Interviewer: The target is a type 11 methyltransferase from Caldicellulosiruptor: MWVVVTGVLTEHLLKRVGSEGKIFGVGFSEKMIEIAKSKFKNFQNVEFIVEDVNSLTFKNYFDYIICYSVFPHFKGKKEVLKQLHKMLKNGGILLIAHSQSRKAINQLHKSLPAPVNNHFLPSACYIKMIAKKYFLNLKIIDNDEEIFAIVLKKKSR

The starting design is a 66-residue minibinder: DEEEEEAEEEVELFEEMIRLLREFSEKKGLRIDRPILLIPAPPYDSEGRSERMERLFEKVFDFLSS

Predicted complex (target, then binder):
């Protein structure tokens, strides 16, 4: 794949983050992390973690947390939101984003084998409700045919 | 093998997210000189994914940059 070429391009892009910018990726498997570490070996600004998100010990650290296409798969969604809140700086942003509509995602998941056939993306309003203790909602996109997004800001407590 | 193909797709997701973050930092002034946590999962429908991801992040990052 793109390893040599992609590695060069990624190195160029990471230099623009600067010495205090740091990108952390949560991976699903040791194999994924193995490949990523090899590809990004020369980049001090990118770190990969194979852990349950609920087991991470960061506190008041991230300016942004971006959940892409992962939220339906969290089993304790409110518990995950509480954990993500803990790891964000005050005023930090949580993005829950999908490049498909909620309807398309749920129809697709329903057609797949267990356990994914039970992994549903709840409405943005429901997510806003269960996040209300921890987050102020800044934006909802839940009536678009191609995307779903909710932007949440950590309350300053 | 199938496990390796899944792992390569996950790495591609991280690369694509990082590329988009930098592109929008350059184009829109999004601040990415700060700590960021990425938590992706591969979508089960990957047809046209890169194009849809670009549209998604453009819309959200425009909002965050305003």
């Amino acid at each position: 794949m793109w390893v040599v070429v992609t590695g060069v391009l990624t190195e160029h892009l990471l230099k623009r983050v600067g010495s205090e910018g740091k990108i952390f990726g949560v991976g699903f498997s040791e194999k994924m992390i193995e490949i990523a570490k090899s590809k990004f070996k020369n980049f001090q600004n990118v770190e990969f973690i194979v852990e349950d998100v609920n087991s991470l010990t960061f506190k008041n650290y991230f300016d942004y947390i971006i959940c892409y296409s992962v939220f339906p798969h969290f089993k304790g969604k409110k518990e995950v939101l509480k954990q993500l809140h803990k790891m964000l700086k005050n005023g930090g942003i949580l993005l829950i984003a999908h490049s498909q509509s909620r309807k398309a995602i749920n129809q697709l998941h329903k057609s797949l084998p267990a356990p994914v056939n039970n992994h549903f993306l709840p409405s943005a309003c429901y997510i806003k409700m269960i996040a209300k203790k921890y987050f102020l909602n800044l934006k909802i996109i839940d009536n678009d045919e191609e995307i779903f997004a909710i932007v949440l800001k950590k309350k300053s407590r | 093998d199938e496990e390796e193909e899944e792992a390569e797709e996950e790495v591609e997701l991280f690369e694509e997210m990082i590329r988009l973050l930098r592109e929008f930092s350059e184009k829109k002034g999004l601040r990415i000189d700060r700590p960021i946590l990425l938590i992706p999962a591969p979508p089960y429908d990957s047809e046209g994914r890169s194009e849809r991801m670009e549209r998604l992040f453009e819309k959200v990052f425009d909002f965050l940059s305003s």

How does it sit?

Designer: Its strand pairs with two target strands, around target F24 and I66. Its first helix lies against target M32 and F48, and its second against target Y68, L95 and I147. All structures and binding outcomes here are computed, not measured. Each variant is built on the running best, and only improvements carry forward.

Interviewer: Would E to R at position 10 and L to F at position 38 make the binder better?

Designer: Probably not; it looks worse. Binder R10 loses target F28, while F38 trades target I23 for Y68. The pose shifts, and binder F14 leaves target V26 and M32. The ring may be too bulky in this arrangement.

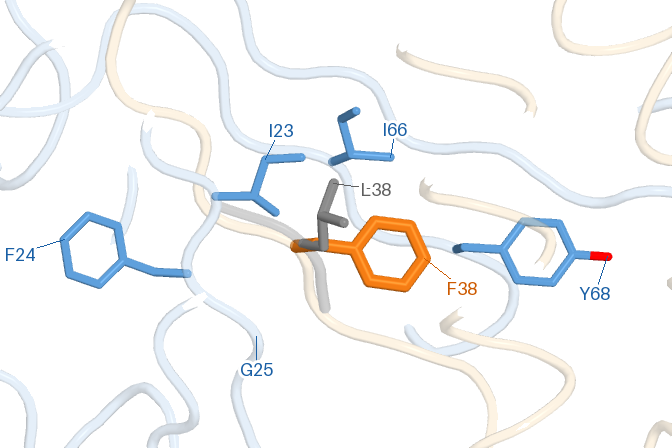
L to F at position 38, with the old side chain gray, the new one orange, and target I23, I66 and Y68 blue. Here and below, any dashes link polar atoms that lie close in one sampled model; the text counts only contacts that most of the models share.

Interviewer: Does the variant with I to V at position 36 and R to L at position 52 outperform the running best?

Designer: No, it is predicted to underperform. Binder V36 keeps the same contacts, but L52 touches target E146 instead of S99. Leucine cannot replace arginine's hydrogen bond to the target S99 backbone, which may contribute.

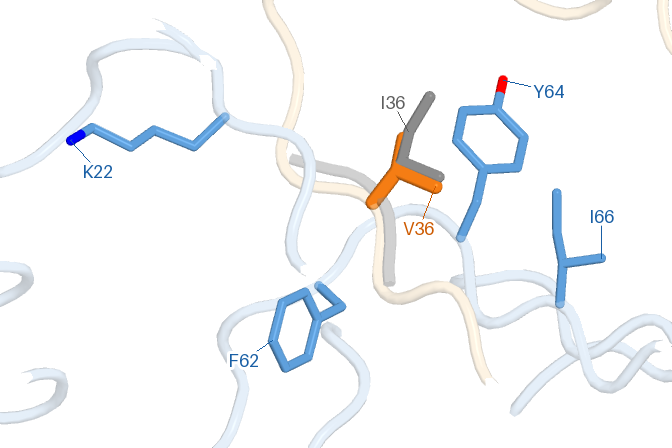
I to V at position 36, beside target K22 and Y64.

Interviewer: How does binding shift, if at all, with D to G at position 33 and P to L at position 35?

Designer: It shifts upward in the prediction, and this becomes the running best. The binder strand slips by one residue: L35 takes over the backbone bonds to target K22 and F24 and rests against target Y64 and I66. Leucine supplies the backbone NH that proline lacks, and flexible glycine may ease the rearrangement, though neither mutation is tested alone.

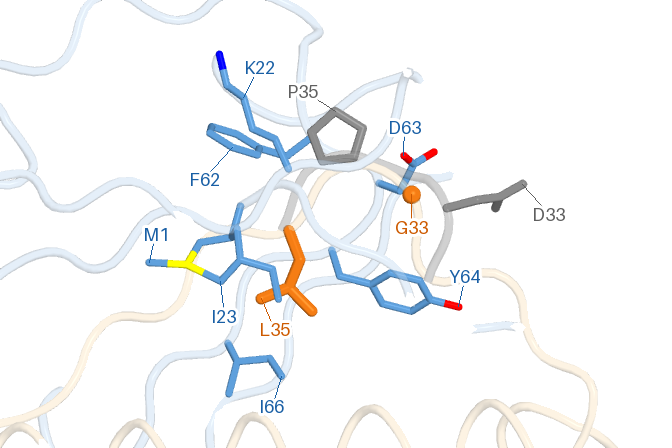
P to L at position 35 and D to G at position 33 near target K22, Y64 and I66, with the old binder laid onto the new pose.

Interviewer: What's the likely effect of A to M at position 7 and V to T at position 60?

Designer: A large predicted loss in binding. Binder M7 exchanges target K31 for I35. T60 keeps target L95 and adds V151, but placing a hydroxyl among these nonpolar side chains may be costly.

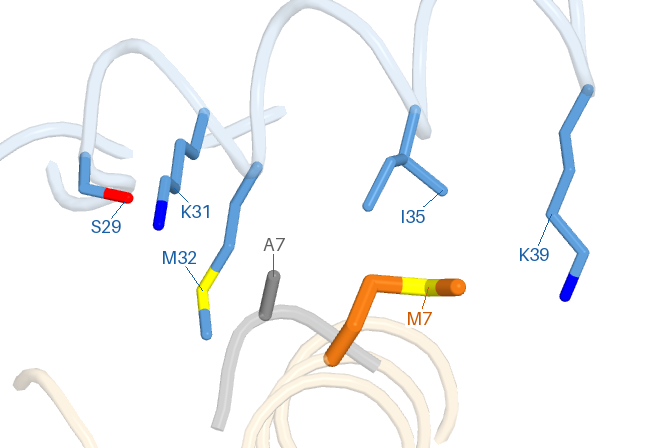
A to M at position 7, beside target K31, M32 and I35.

Interviewer: Do E to R at position 8 and R to F at position 49 bring stronger predicted binding?

Designer: No, predicted binding weakens sharply. Both positions previously just grazed the target; now R8 meets target I35 and F49 meets target Y68. Binder L13 loses that tyrosine and F14 loses target F48, so the new contacts may disturb better ones.

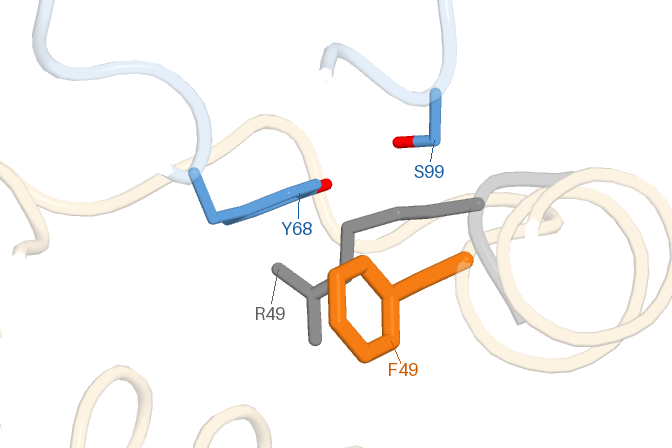
R to F at position 49, beside target Y68 and S99.

Interviewer: Would F to I at position 14 and L to K at position 56 improve the binder?

Designer: Probably not; it looks far worse. No reliable pose emerges, so the new contacts are unknown. Binder F14 lay among target F28, F40, V46 and F48, and binder L56 against target Y68, A97 and I147. Removing a ring from one hydrophobic patch and putting charge into another could undermine both helices.

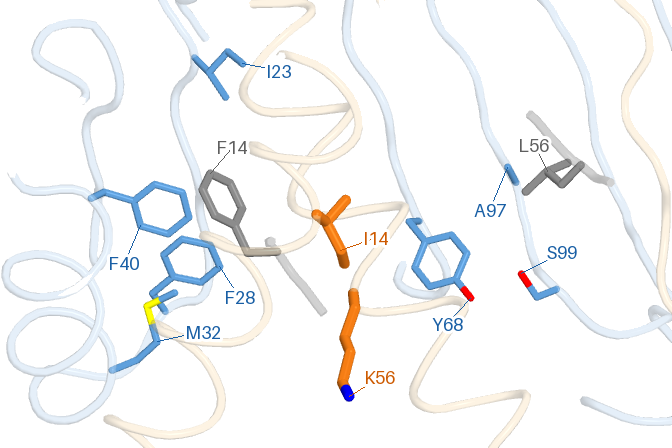
F to I at position 14 and L to K at position 56, laid onto the earlier pose near target F28, F40 and Y68.

Interviewer: Does the variant with S to L at position 25 and M to Q at position 53 outperform the running best?

Designer: No, it is expected to underperform badly. Position 25 has no lasting contact either way. Binder Q53 stays against target Y68 and adds a hydrogen bond, while binder P40 loses that ring. Nonpolar methionine may suit it better.

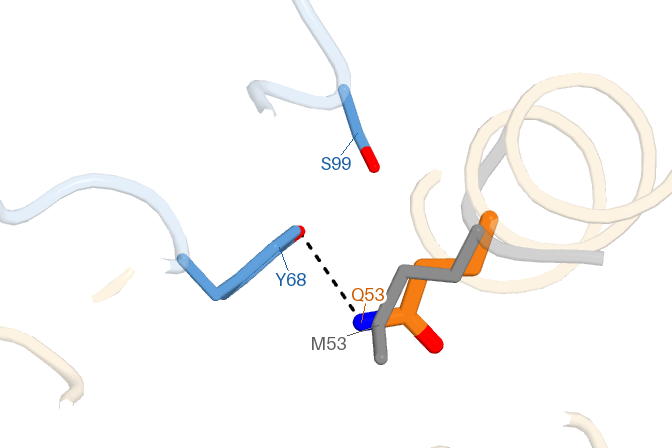
M to Q at position 53, beside target Y68 and S99.

Interviewer: How does binding shift with G to N at position 33 and L to F at position 37?

Designer: Steeply downward, by prediction. Binder N33 gains a backbone hydrogen bond to target D63. F37 still touches target I66 but loses its backbone bonds to target F24 and V26, suggesting that the strand pairing is disrupted.

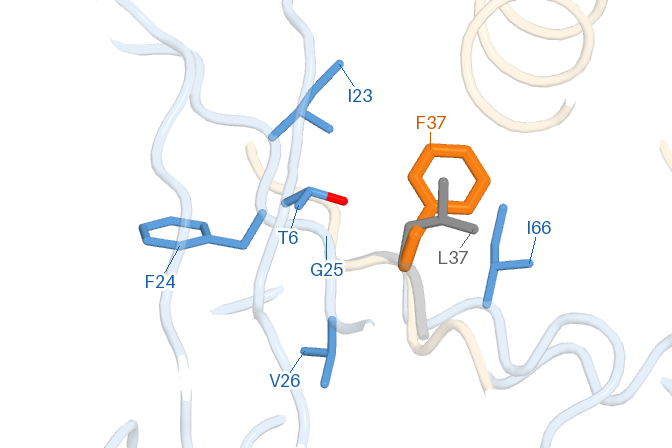
L to F at position 37, beside target F24, V26 and I66.

Interviewer: What's the likely effect of L to F at position 13 and F to H at position 14?

Designer: A loss in binding is expected. Binder F13 stays on target Y68. H14 leaves the target's phenylalanine cluster for V3, V5, T6 and M32, bonding to the V3 backbone. The more polar ring may fit that cluster poorly.

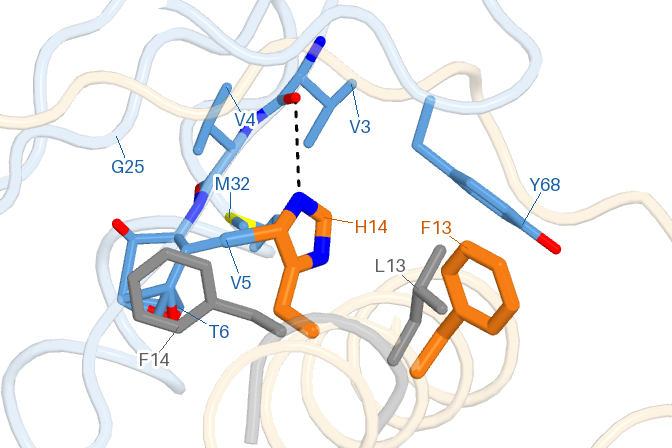
F to H at position 14 and L to F at position 13, near target V3, M32 and Y68.

Interviewer: Do G to N at position 33 and L to M at position 35 strengthen predicted binding?

Designer: No, modelled binding weakens. Binder N33 only brushes the target, as glycine did. M35 keeps target Y64 and I66 and adds V8, but loses the backbone bonds to target K22 and F24, which may matter more.

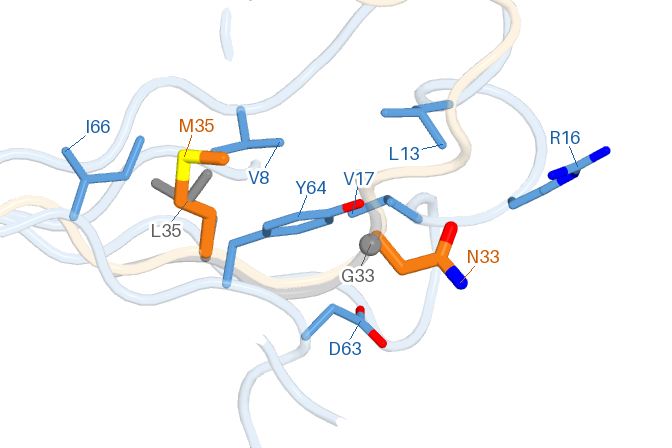
L to M at position 35 and G to N at position 33, near target V8, D63 and Y64.

Interviewer: Would L to F at position 21 and F to H at position 63 make the binder better?

Designer: Probably not; it looks worse. Binder F21 reaches target Y64 and I66, where leucine made little contact. H63 swaps packing against target L138 for a hydrogen bond to its backbone, perhaps a poor trade on a largely nonpolar patch.

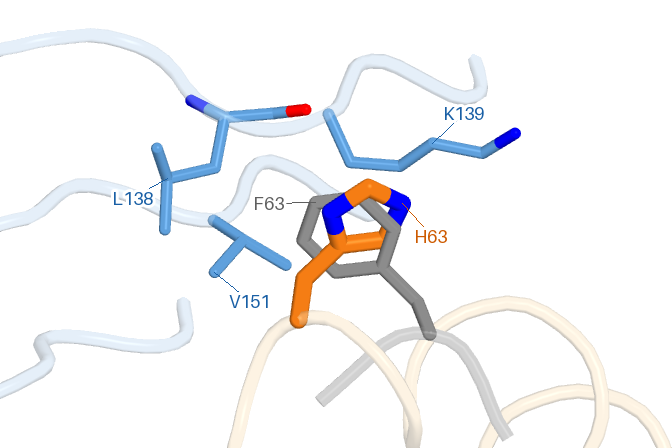
F to H at position 63, beside target L138, K139 and V151.

Interviewer: Does the variant with L to F at position 38 and K to R at position 59 outperform the running best?

Designer: No, they are predicted to perform alike, so neither mutation is kept. In the shifted strand, F38 reaches beyond target V53 into a hydrophobic pocket including V26, I65, V70 and L84. Binder R59 gains a salt bridge to target D144 as R55 loses one. The contacts don't explain why the extra packing brings no gain.

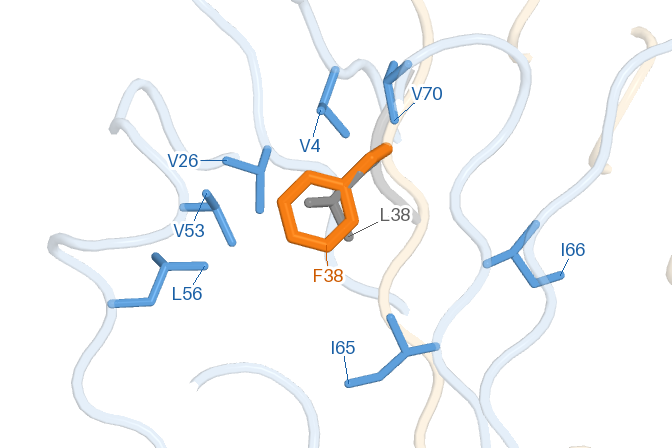
L to F at position 38, among target V26, V53, I65 and V70.

Interviewer: How does binding shift with R to N at position 31 and R to D at position 34?

Designer: The prediction shifts downward. Position 31 stays peripheral. Binder D34 turns repulsion from target K89 into a salt bridge, but sits near the negative target D63. That, or binder I36 losing target F24 and V26, may outweigh the bridge.

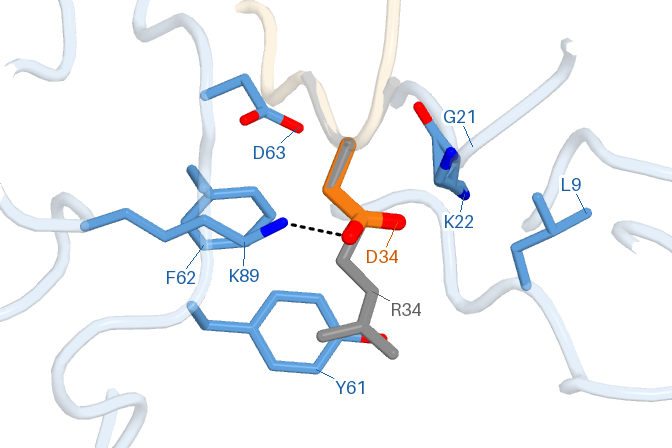
R to D at position 34, beside target K22, D63 and K89.

Interviewer: What's the likely effect of I to L at position 36 and V to T at position 60?

Designer: A predicted loss in binding. Binder L36 keeps its backbone bonds but loses target V26 and M87, suggesting isoleucine's shape fits better. T60 again puts a hydroxyl by target L95 and V151, so either mutation could be responsible.

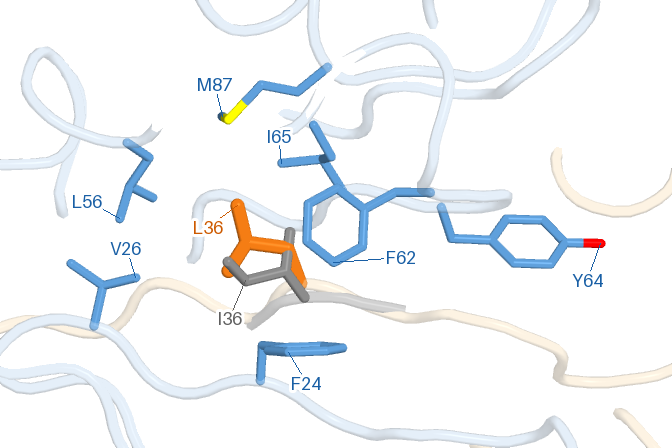
I to L at position 36, among target F24, V26 and M87.

Interviewer: Do L to V at position 35 and L to F at position 56 bring stronger predicted binding?

Designer: No, computed binding weakens greatly. Binder V35 retains leucine's contacts. F56 exchanges target Y68 for L95, and binder R55 loses its bridge to target D144, so the larger ring may unsettle the second helix.

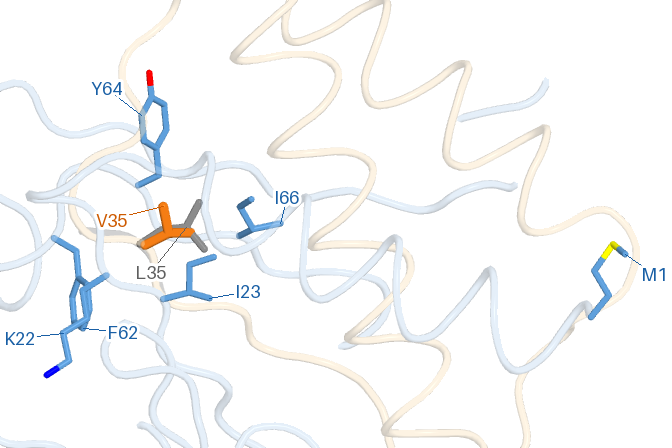
L to V at position 35, beside target K22, Y64 and I66.

Interviewer: Would L to P at position 35 and M to L at position 53 improve the binder?

Designer: Probably not; it looks worse. Binder L53 still meets target Y68. P35 loses the backbone bond to target K22 and the packing against Y64 and I66, consistent with proline's poor fit in a paired strand.

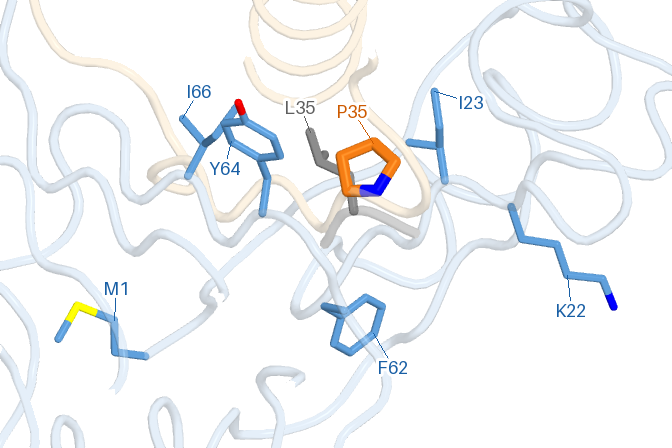
L to P at position 35, beside target K22, I23 and Y64.

Interviewer: Does the variant with R to W at position 34 and R to V at position 49 outperform the running best?

Designer: No, it is predicted to fall far short. Binder W34 keeps the strand pairing but loses arginine's hydrogen bond to the target E20 backbone. Position 49 hardly engages the target either way. These modest changes don't explain so large a drop.

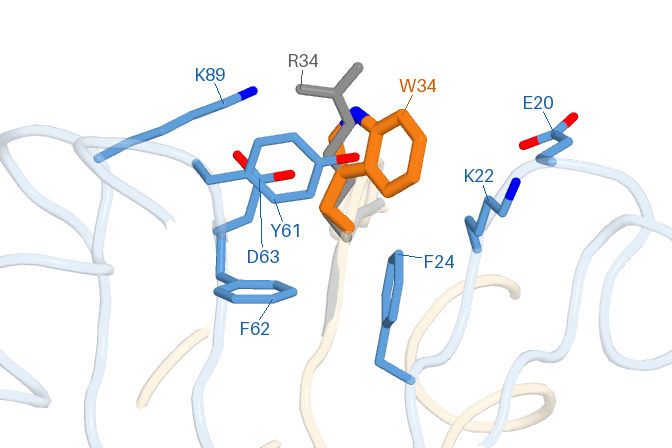
R to W at position 34, beside target E20, Y61 and F62.

Interviewer: How does binding shift with R to F at position 34 and L to F at position 35?

Designer: Far downward in the model. The pose moves, binder F34 loses its hydrogen bonds, and F35 pairs with target I66 instead of K22 and F24. Two adjacent rings may be too much for the previous strand alignment.

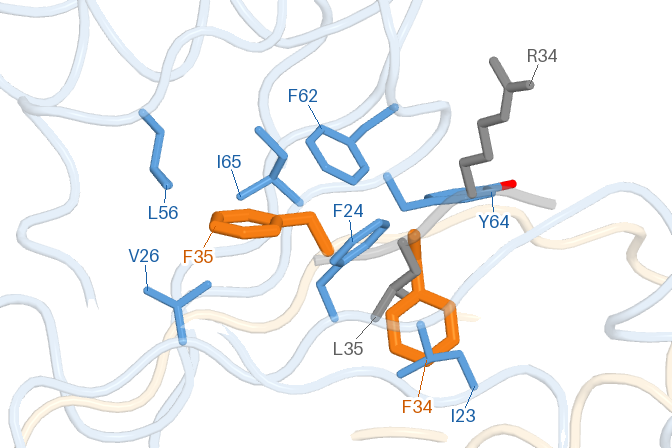
R to F at position 34 and L to F at position 35, near target F24, Y64 and I65.

Interviewer: What's the likely effect of R to L at position 22 and L to I at position 38?

Designer: A gain in binding is expected, and both mutations are kept. Binder L22 settles against target L13, where arginine had no stable contact. I38 keeps its backbone bonds and trades target V53 for V26 and V70. Added hydrophobic contact and isoleucine's preference for strands may both help.

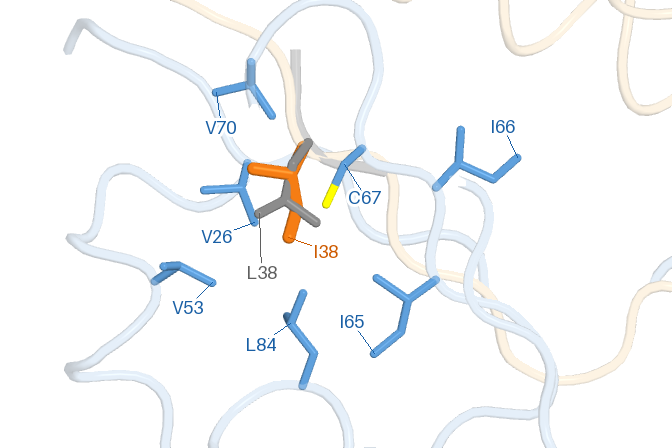
L to I at position 38, among target V26, V53 and V70.

Interviewer: Which design is best overall?

Designer: That one, carrying G33, L35, L22 and I38. It is predicted to bind far better than the start, with a confidently modelled interface: DEEEEEAEEEVELFEEMIRLLLEFSEKKGLRIGRLILIIPAPPYDSEGRSERMERLFEKVFDFLSS

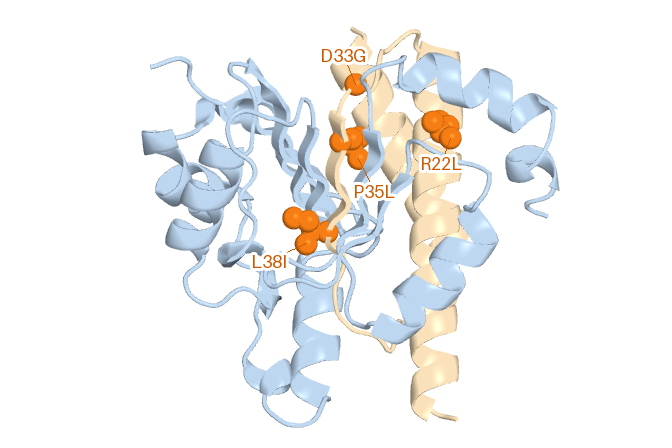
The final complex, with the target pale blue, the binder pale orange and the mutated side chains as orange spheres.

Interviewer: What does this target want from a binder?

Designer: The predictions favor a strand paired on both edges, with flexible G33 and hydrogen-bonding R34 leading into aliphatic L35, I36, L37 and I38. On the first helix, they favor aromatic F14 against target F48 and nonpolar L22 against target L13. On the second, hydrophobic M53, L56, V60 and F63 cover target Y68, L95 and L138, while positive R55 and K59 meet target D144.

Because the mutations come in pairs, individual preferences are inferences. Still, the predictions argue against proline at binder position 35, rings at 34, 35 or 37, and polar groups at 14, 53, 56, 60 or 63, even when they add a hydrogen bond.